# Mutating a minibinder against a PTS EIIB type-3 domain-containing protein

The target is a PTS EIIB type-3 domain-containing protein from Ligilactobacillus agilis.

Target sequence: MKIMICCGAGMSSSVLVEQMKKAARKQGDDVEIRAMAAEALMQHLQFETYDVVMLGPQLAFMAARLEEFLKDKGPNGKAIPFEVINSLDYGRLRGAAVLARAKQLIKENQK

Starting binder sequence: SNERREFIKSLLEKLENGDDETFEEIRNLMVEFYKKHPDDLEMLVIIDLQSGFSPKKFKEFLEKLLAED

Structure prediction before any mutation:
Amino acid sequence: MKIMICCGAGMSSSVLVEQMKKAARKQGDDVEIRAMAAEALMQHLQFETYDVVMLGPQLAFMAARLEEFLKDKGPNGKAIPFEVINSLDYGRLRGAAVLARAKQLIKENQK
Amino acid sequence: SNERREFIKSLLEKLENGDDETFEEIRNLMVEFYKKHPDDLEMLVIIDLQSGFSPKKFKEFLEKLLAED
């Protein structure tokens, strides 16, 4: 499964992604986890798709725009599931919690 | 840590009594704290989160952090 973290220009998303990767290794999960700024992600989705997009809470102001953009960017032109990361989980670097939430969204979207 | 908790409490006091210049001062104080504690990756993340939060939202976030400790 492929998880995208949509982030700002700061270093915080790299720290969170590393914590998520550590949690995935402990669980034996086969996941790819990447981070991109929103503008880069919108261009990147022309070439590659993802199973879920999680938005950094510092970018919550653009959530509606990004959700609309993602409505047809998934496999077979379906929506990519999307959520703003809980600010406490982000601030406390709760990689396992963010990973678990991403997996739940993917599961809920499989119909 | 107790030092980190007391630092965050001091930021909340400033936010309750401050103006727009206070919000920039808080950022500088957090950067100085991180320079003294470069292994505090949570402080690095808090600094980054401030960039996208209003003063009110940032105050609420810090209050939630303290409540969890």
């Amino acid at each position: 499964m492929k998880i995208m973290i949509c982030c700002g220009a700061g270093m915080s998303s790299s720290v969170l992604v590393e914590q998520m990767k550590k949690a995935a290794r402990k669980q034996g999960d086969d996941v790819e986890i990447r981070a991109m700024a929103a503008e880069a992600l919108m261009q990147h989705l022309q070439f590659e798709t993802y199973d879920v997009v999680m938005l950094g809470p510092q970018l919550a102001f653009m959530a509606a725009r990004l959700e609309e953009f993602l409505k047809d960017k998934g496999p077979n032109g379906k929506a990519i599931p999307f959520e703003v990361i809980n600010s406490l989980d982000y601030g406390r670097l709760r990689g396992a919690a963010v990973l678990a939430r991403a997996k739940q969204l993917i599961k809920e979207n499989q119909k | 840590s107790n030092e980190r908790r007391e630092f965050i409490k001091s930021l909340l006091e400033k936010l309750e009594n401050g103006d727009d210049e206070t919000f920039e001062e808080i950022r500088n104080l957090m950067v100085e704290f991180y320079k003294k504690h470069p292994d505090d990756l949570e402080m690095l993340v808090i600094i980054d989160l401030q960039s996208g939060f209003s003063p009110k939202k940032f105050k609420e976030f810090l209050e939630k952090l303290l409540a969890e400790d």

All structures and binding outcomes here are computational predictions, and none has been measured.

## E42->K

Binder E42, in helix 3, lies against target R92 and L93 and forms a salt bridge with R92. What does lysine do here?

Prediction: Binding is predicted to be severely impaired, and the starting design remains the parent, the best so far. The variant has no reliable bound structure. A likely cause is that lysine turns attraction to target R92 into repulsion.

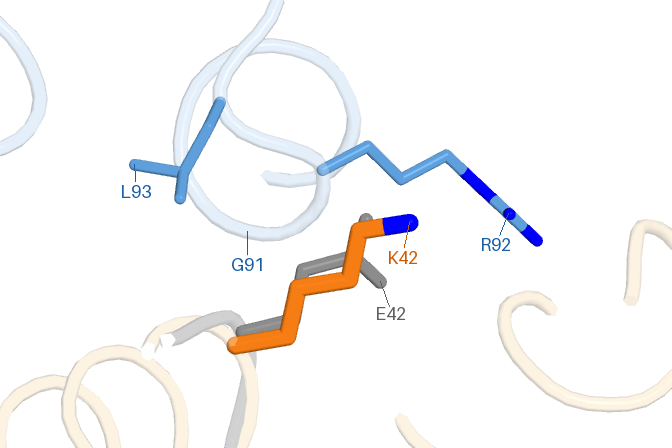
Binder E42->K near target G91, R92 and L93, with the old side chain gray, the new one orange and target residues blue. Only one of the repeated predictions is pictured each time, with dashes for its possible hydrogen bonds; only those that persist from model to model count as bonds in the text.

## L41->P and D69->N

Binder L41 in helix 3 touches target V15, while the binder's terminal D69 forms a salt bridge with target R92. How do proline and asparagine fare?

Prediction: Predicted affinity is lower, so the parent stays. Binder P41 meets target L93 instead, N69 only grazes target R92, and binder V45 gains contact with target G91. Proline may strain the helix, or the lost charge may matter.

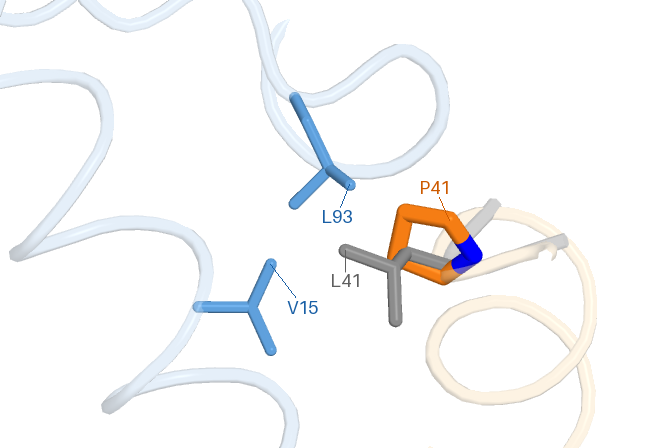
Binder L41->P with target V15 and L93.

## D48->Q, L49->A, F53->E and L65->A

Binder D48 touches target G10 and hydrogen-bonds to S12. Binder L49 and F53 meet target P57 and Q58, with L49 also reaching Y90, and binder L65 rests on target L88 and R92. What follows when all four change?

Prediction: The variant is predicted to bind far worse and is dropped. It cannot be placed confidently on the target. Losing so much hydrophobic surface along with the aspartate is plausibly costly, but no single mutation can be blamed.

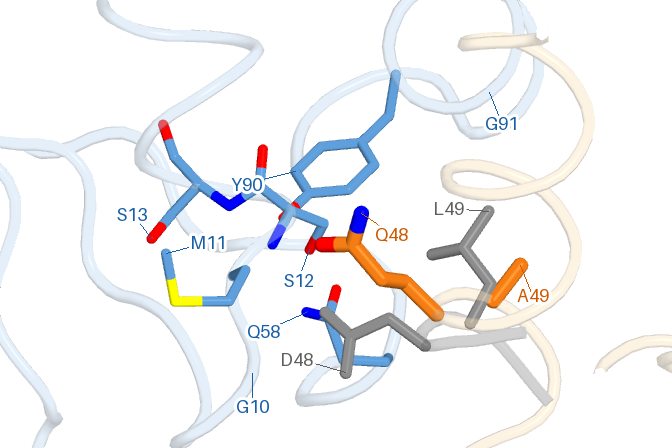
Binder D48->Q and L49->A, overlaid on the parent's pose, near target G10, S12, Q58 and Y90.

## D48->Y

From helix 3, binder D48 nestles against target G10 and S12, hydrogen-bonding to the serine. How does tyrosine compare?

Prediction: This mutation alone is predicted to be highly damaging, and the parent stands. No dependable binding mode emerges. The ring is probably too bulky for a spot where a small carboxylate accepts a hydrogen bond.

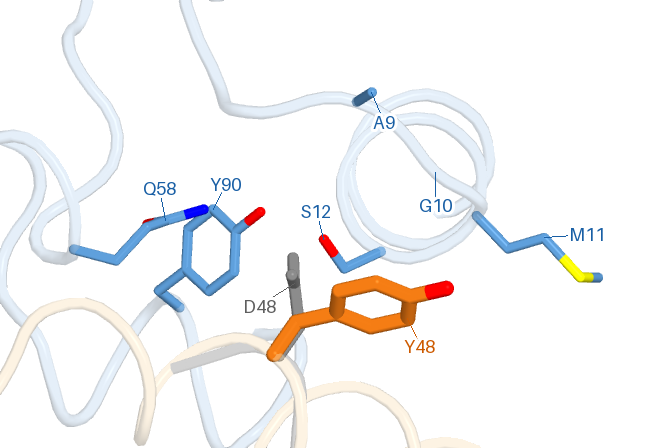
Binder D48->Y near target G10, M11, S12 and Y90.

## L41->E and F61->Y

Binder L41 contacts target V15, and binder F61 in helix 4 covers target S87 and L88. What is the effect of making both more polar?

Prediction: The pair is predicted to impair binding and is not kept. Binder E41 still reaches target V15, while Y61 keeps target S87 but loses L88. A charge beside valine or the added ring hydroxyl could be responsible.

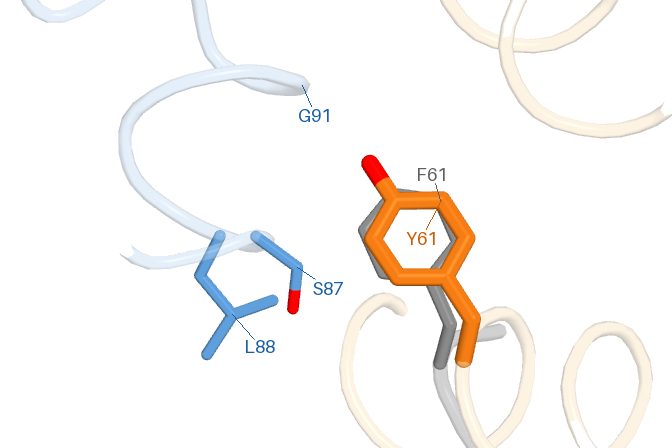
Binder F61->Y with target S87, L88 and G91.

## F53->L

F53, in a binder loop, leans on target P57 and Q58. What happens with leucine, another hydrophobic residue?

Prediction: The variant is predicted to bind worse, so phenylalanine stays. Binder L53 hardly reaches either residue, and binder F61 trades target L88 for G91. Leucine seems a poor substitute for an aromatic face against proline.

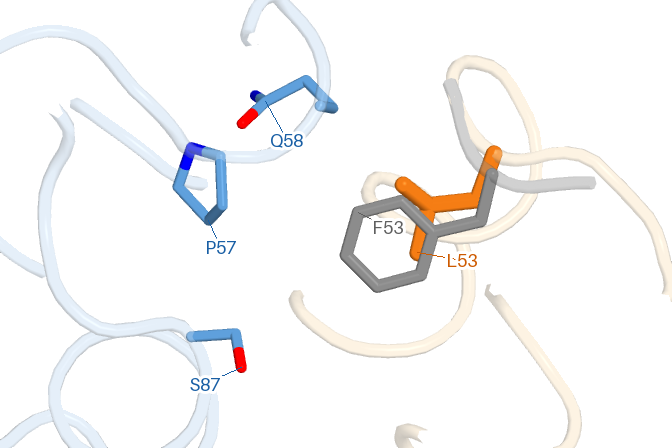
Binder F53->L with target P57, Q58 and S87.

## E42->L and F53->W

Binder E42 pairs with target R92 and touches L93, while binder F53 meets target P57 and Q58. What comes of removing the charge and enlarging the ring?

Prediction: Predicted affinity falls, leaving the parent in place. Binder W53 retains the old contacts, adds target S87 and hydrogen-bonds to the P57 backbone. Binder L42 and V45 now touch target G91, and binder L41 reaches target L93. Losing the salt bridge may outweigh these gains, although tryptophan's own effect is not isolated.

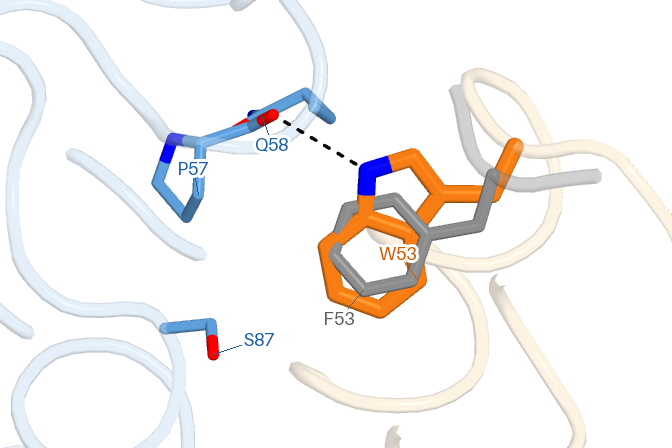
Binder F53->W with target P57, Q58 and S87.

## L65->V and E68->D

In helix 4, binder L65 rests on target L88 and R92, and binder E68 forms salt bridges with target R92 and R94. What does shortening both do?

Prediction: The pair is predicted to improve binding, and this variant becomes the parent. Binder V65 only brushes its former partners, while D68 keeps the salt bridges and adds target L88. Binder F61 shifts from target L88 to G91. Shorter side chains may let the helix settle more comfortably, though either mutation could account for the gain.

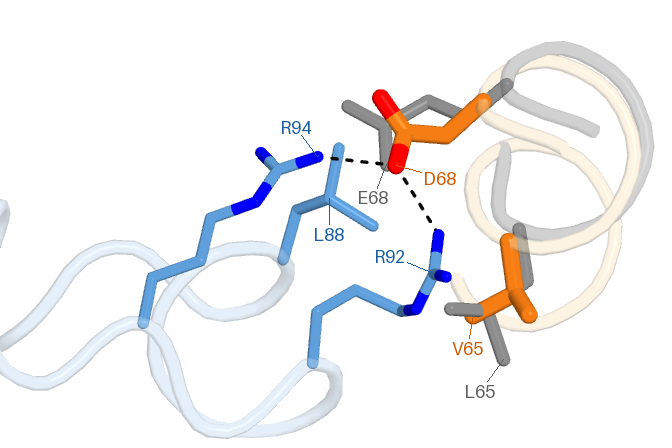
Binder L65->V and E68->D with target L88, R92 and R94.

## V45->A

Binder V45, in helix 3, sits among target S12, Y90 and L93. How does alanine fare there?

Prediction: Predicted affinity is higher, and the mutation is carried forward. Binder A45 contacts target Y90, G91 and L93. Binder L44 now reaches target M11 and S12, and binder D48 hydrogen-bonds to the M11 backbone. The smaller residue apparently lets its neighbours approach the target more closely.

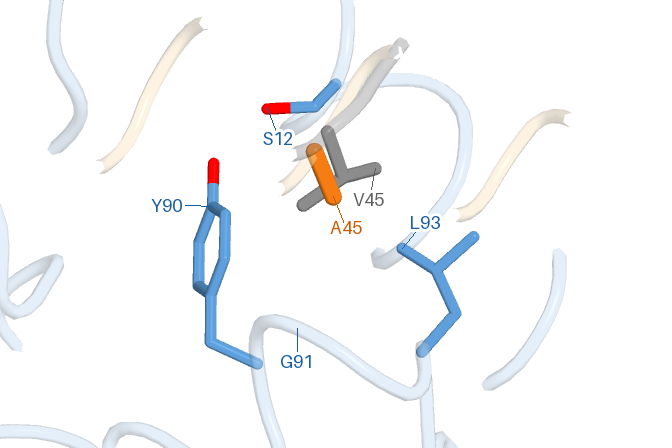
Binder V45->A with target S12, Y90, G91 and L93.

## L41->Y

Binder L41 makes a hydrophobic contact with target V15. What changes with tyrosine?

Prediction: The mutation is predicted to be tolerated, with essentially no change in binding, and the parent is retained. Binder Y41 also touches target V15, suggesting room for a ring but little benefit from it alone.

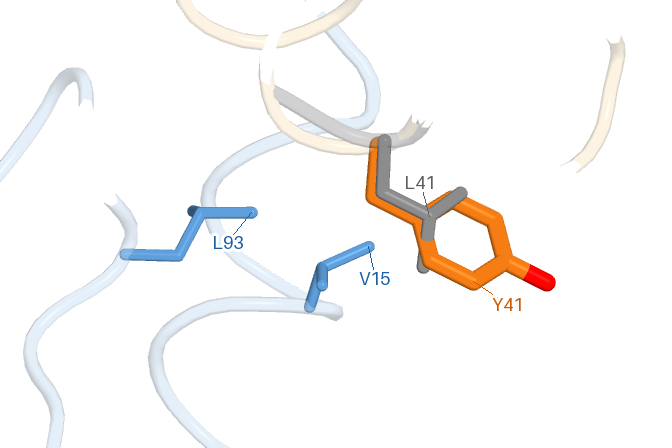
Binder L41->Y with target V15 and L93.

## T22->N, A45->V, V65->L and D68->E

Binder T22 in helix 2 has no lasting target contact. Binder A45 touches target Y90, G91 and L93, V65 skims target L88 and R92, and D68 engages target L88, R92 and R94. What if T22 becomes asparagine and the others revert to their starting residues?

Prediction: Predicted affinity is much lower, and the variant is discarded. Binder N22 stays off the interface, and the restored residues resume their old contacts. Binder L65 adds a backbone hydrogen bond to target R92 and F61 regains target L88, but binder L44 loses target M11 and S12. Undoing the earlier gains probably explains the drop, with larger side chains holding helix 3 away.

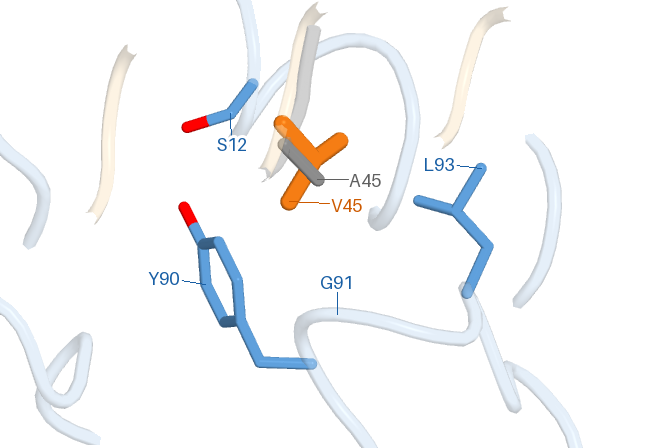
Binder A45->V with target S12, Y90, G91 and L93.

## E42->W, L44->V, V65->E and D69->Y

Binder E42 and D69 form salt bridges with target R92. Binder L44 lies on target M11 and S12, and V65 just reaches target L88 and R92. How does this combination fare?

Prediction: It is predicted to bind far worse, so the parent stays. Its position on the target is too uncertain to read contacts. Replacing acidic partners of target R92 with bulky rings is a plausible cause, though the other mutations may contribute.

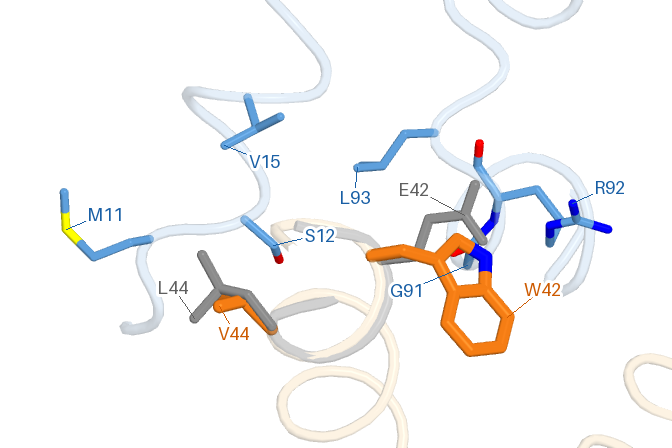
Binder L44->V and E42->W, overlaid on the parent's pose, near target M11, S12, R92 and L93.

## K57->E and K64->E

In helix 4, binder K57 makes no persistent target contact, and K64 only grazes target L88. What does reversing both charges do?

Prediction: Predicted affinity is about the same, and the mutations are not adopted. The glutamates remain as peripheral as the lysines, although binder F53 loses target P57. Added negative charge seems to offer little without a direct partner.

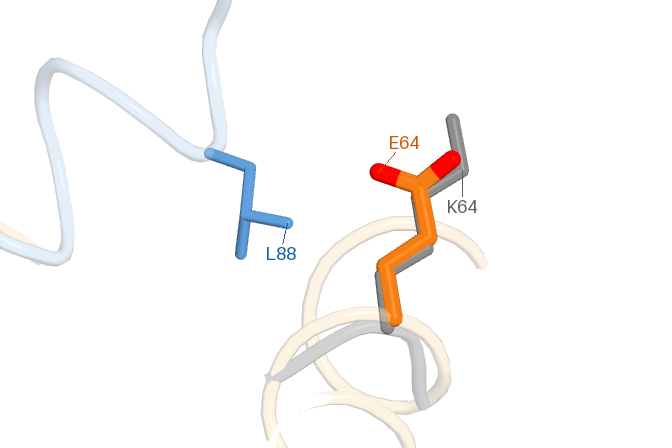
Binder K64->E with target L88.

## A45->S, D48->A, F53->N and D68->N

Binder A45 fits against target Y90, G91 and L93, and D48 hydrogen-bonds to target M11 and S12. Binder F53 touches target P57, and D68 pairs with target R92 and R94. What results from replacing them together?

Prediction: The set is predicted to impair binding greatly and is left behind. No trustworthy complex is obtained. The mutations remove hydrogen-bonding, aromatic and charged groups across the interface, so several losses may add up.

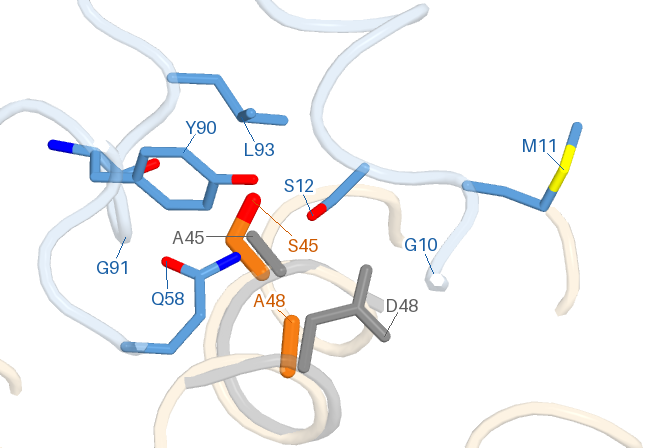
Binder D48->A and A45->S, overlaid on the parent's pose, near target G10, M11, S12, Y90 and L93.

## F7->L, Y34->F, L41->Y and L44->A

Binder F7 in helix 1 and Y34 in helix 2 have no consistent target contacts. Binder L41 touches target V15, and L44 touches target M11 and S12. What do these four mutations do?

Prediction: They are predicted to be advantageous, and all pass into the new parent. Binder F34, Y41 and A44 gather around target M11, with Y41 still on V15. Binder F61 gains target G91, while D48 loses its hydrogen bond to the target M11 backbone. Since L41->Y alone is neutral, the gain appears to need at least one other mutation, perhaps alanine making room for the rings to enclose methionine.

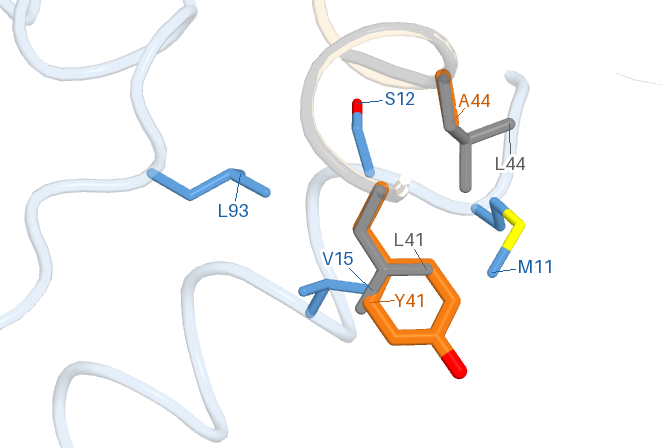
Binder L41->Y and L44->A with target M11, S12, V15 and L93.

## E42->Q and D68->N

Binder E42 forms a salt bridge with target R92, as binder D68 does with target R92 and R94. How do neutral amides of similar size compare?

Prediction: The variant is predicted to bind much worse, so both acids stay. Binder Q42 hydrogen-bonds to target R92, binder N68 and V65 make backbone hydrogen bonds with it, and N68 still touches target L88. Neither amide can form a salt bridge, and with shape nearly preserved, lost charge is the likely cause.

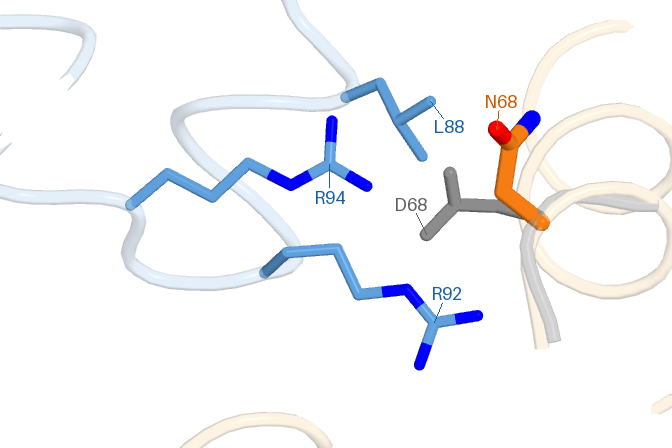
Binder D68->N with target L88, R92 and R94.

## D48->E

Binder D48 contacts target G10 and hydrogen-bonds to the side chain and backbone of target S12. What happens with an acid one carbon longer?

Prediction: Predicted affinity is lower, and aspartate is retained. Binder E48 keeps these interactions and adds a hydrogen bond to the target M11 backbone, so the contacts do not explain the result. Holding a longer, more flexible side chain in place may carry a cost.

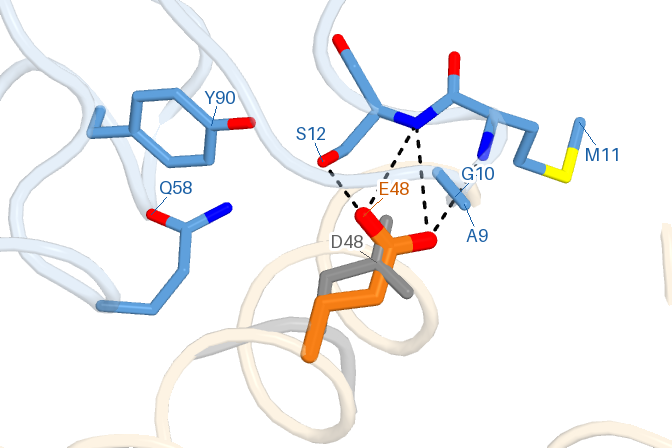
Binder D48->E near target G10, M11, S12 and Y90.

## What the predictions favor

The best design carries F7->L, Y34->F, L41->Y, L44->A, V45->A, L65->V and E68->D. It is predicted to bind far better than the starting design, with a confidently modelled interface.

Final binder sequence: SNERRELIKSLLEKLENGDDETFEEIRNLMVEFFKKHPDDYEMAAIIDLQSGFSPKKFKEFLEKVLADD

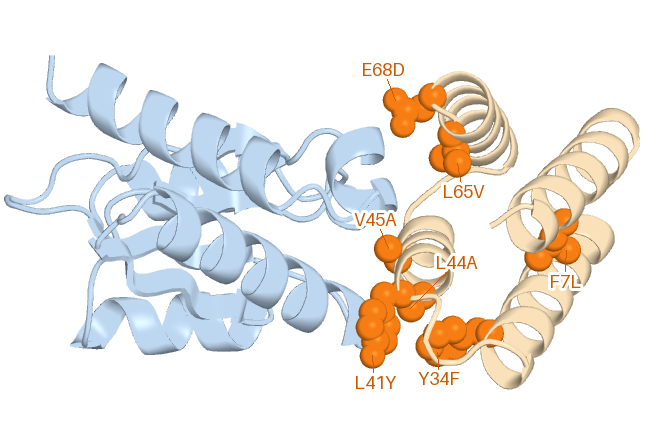
The final complex, with the target pale blue, the binder pale orange and side chains that differ from the start as orange spheres.

The predictions favor acids placed directly against the target's arginines: binder E42, D68 and D69 around R92, with D68 also reaching R94. At binder position 48, facing target G10 and S12, they prefer aspartate to glutamate or tyrosine.

They also favor a close fit. Alanine suits binder position 45 against target Y90, G91 and L93, and binder V65 does well together with D68. Binder F34, Y41 and A44, introduced alongside L7, form a hydrophobic cradle for target M11. Binder L49 and F53 cover target P57 and Q58, with phenylalanine preferred to leucine at 53, while binder F61 rests on target S87 and G91.

The predictions argue against reversing the charge at binder position 42, neutralizing 42 and 68 together, or enlarging 45 or 48. Proline and glutamate at binder position 41 are also suspect, though each appears only with another mutation. Extra contacts alone are no assurance of higher predicted affinity.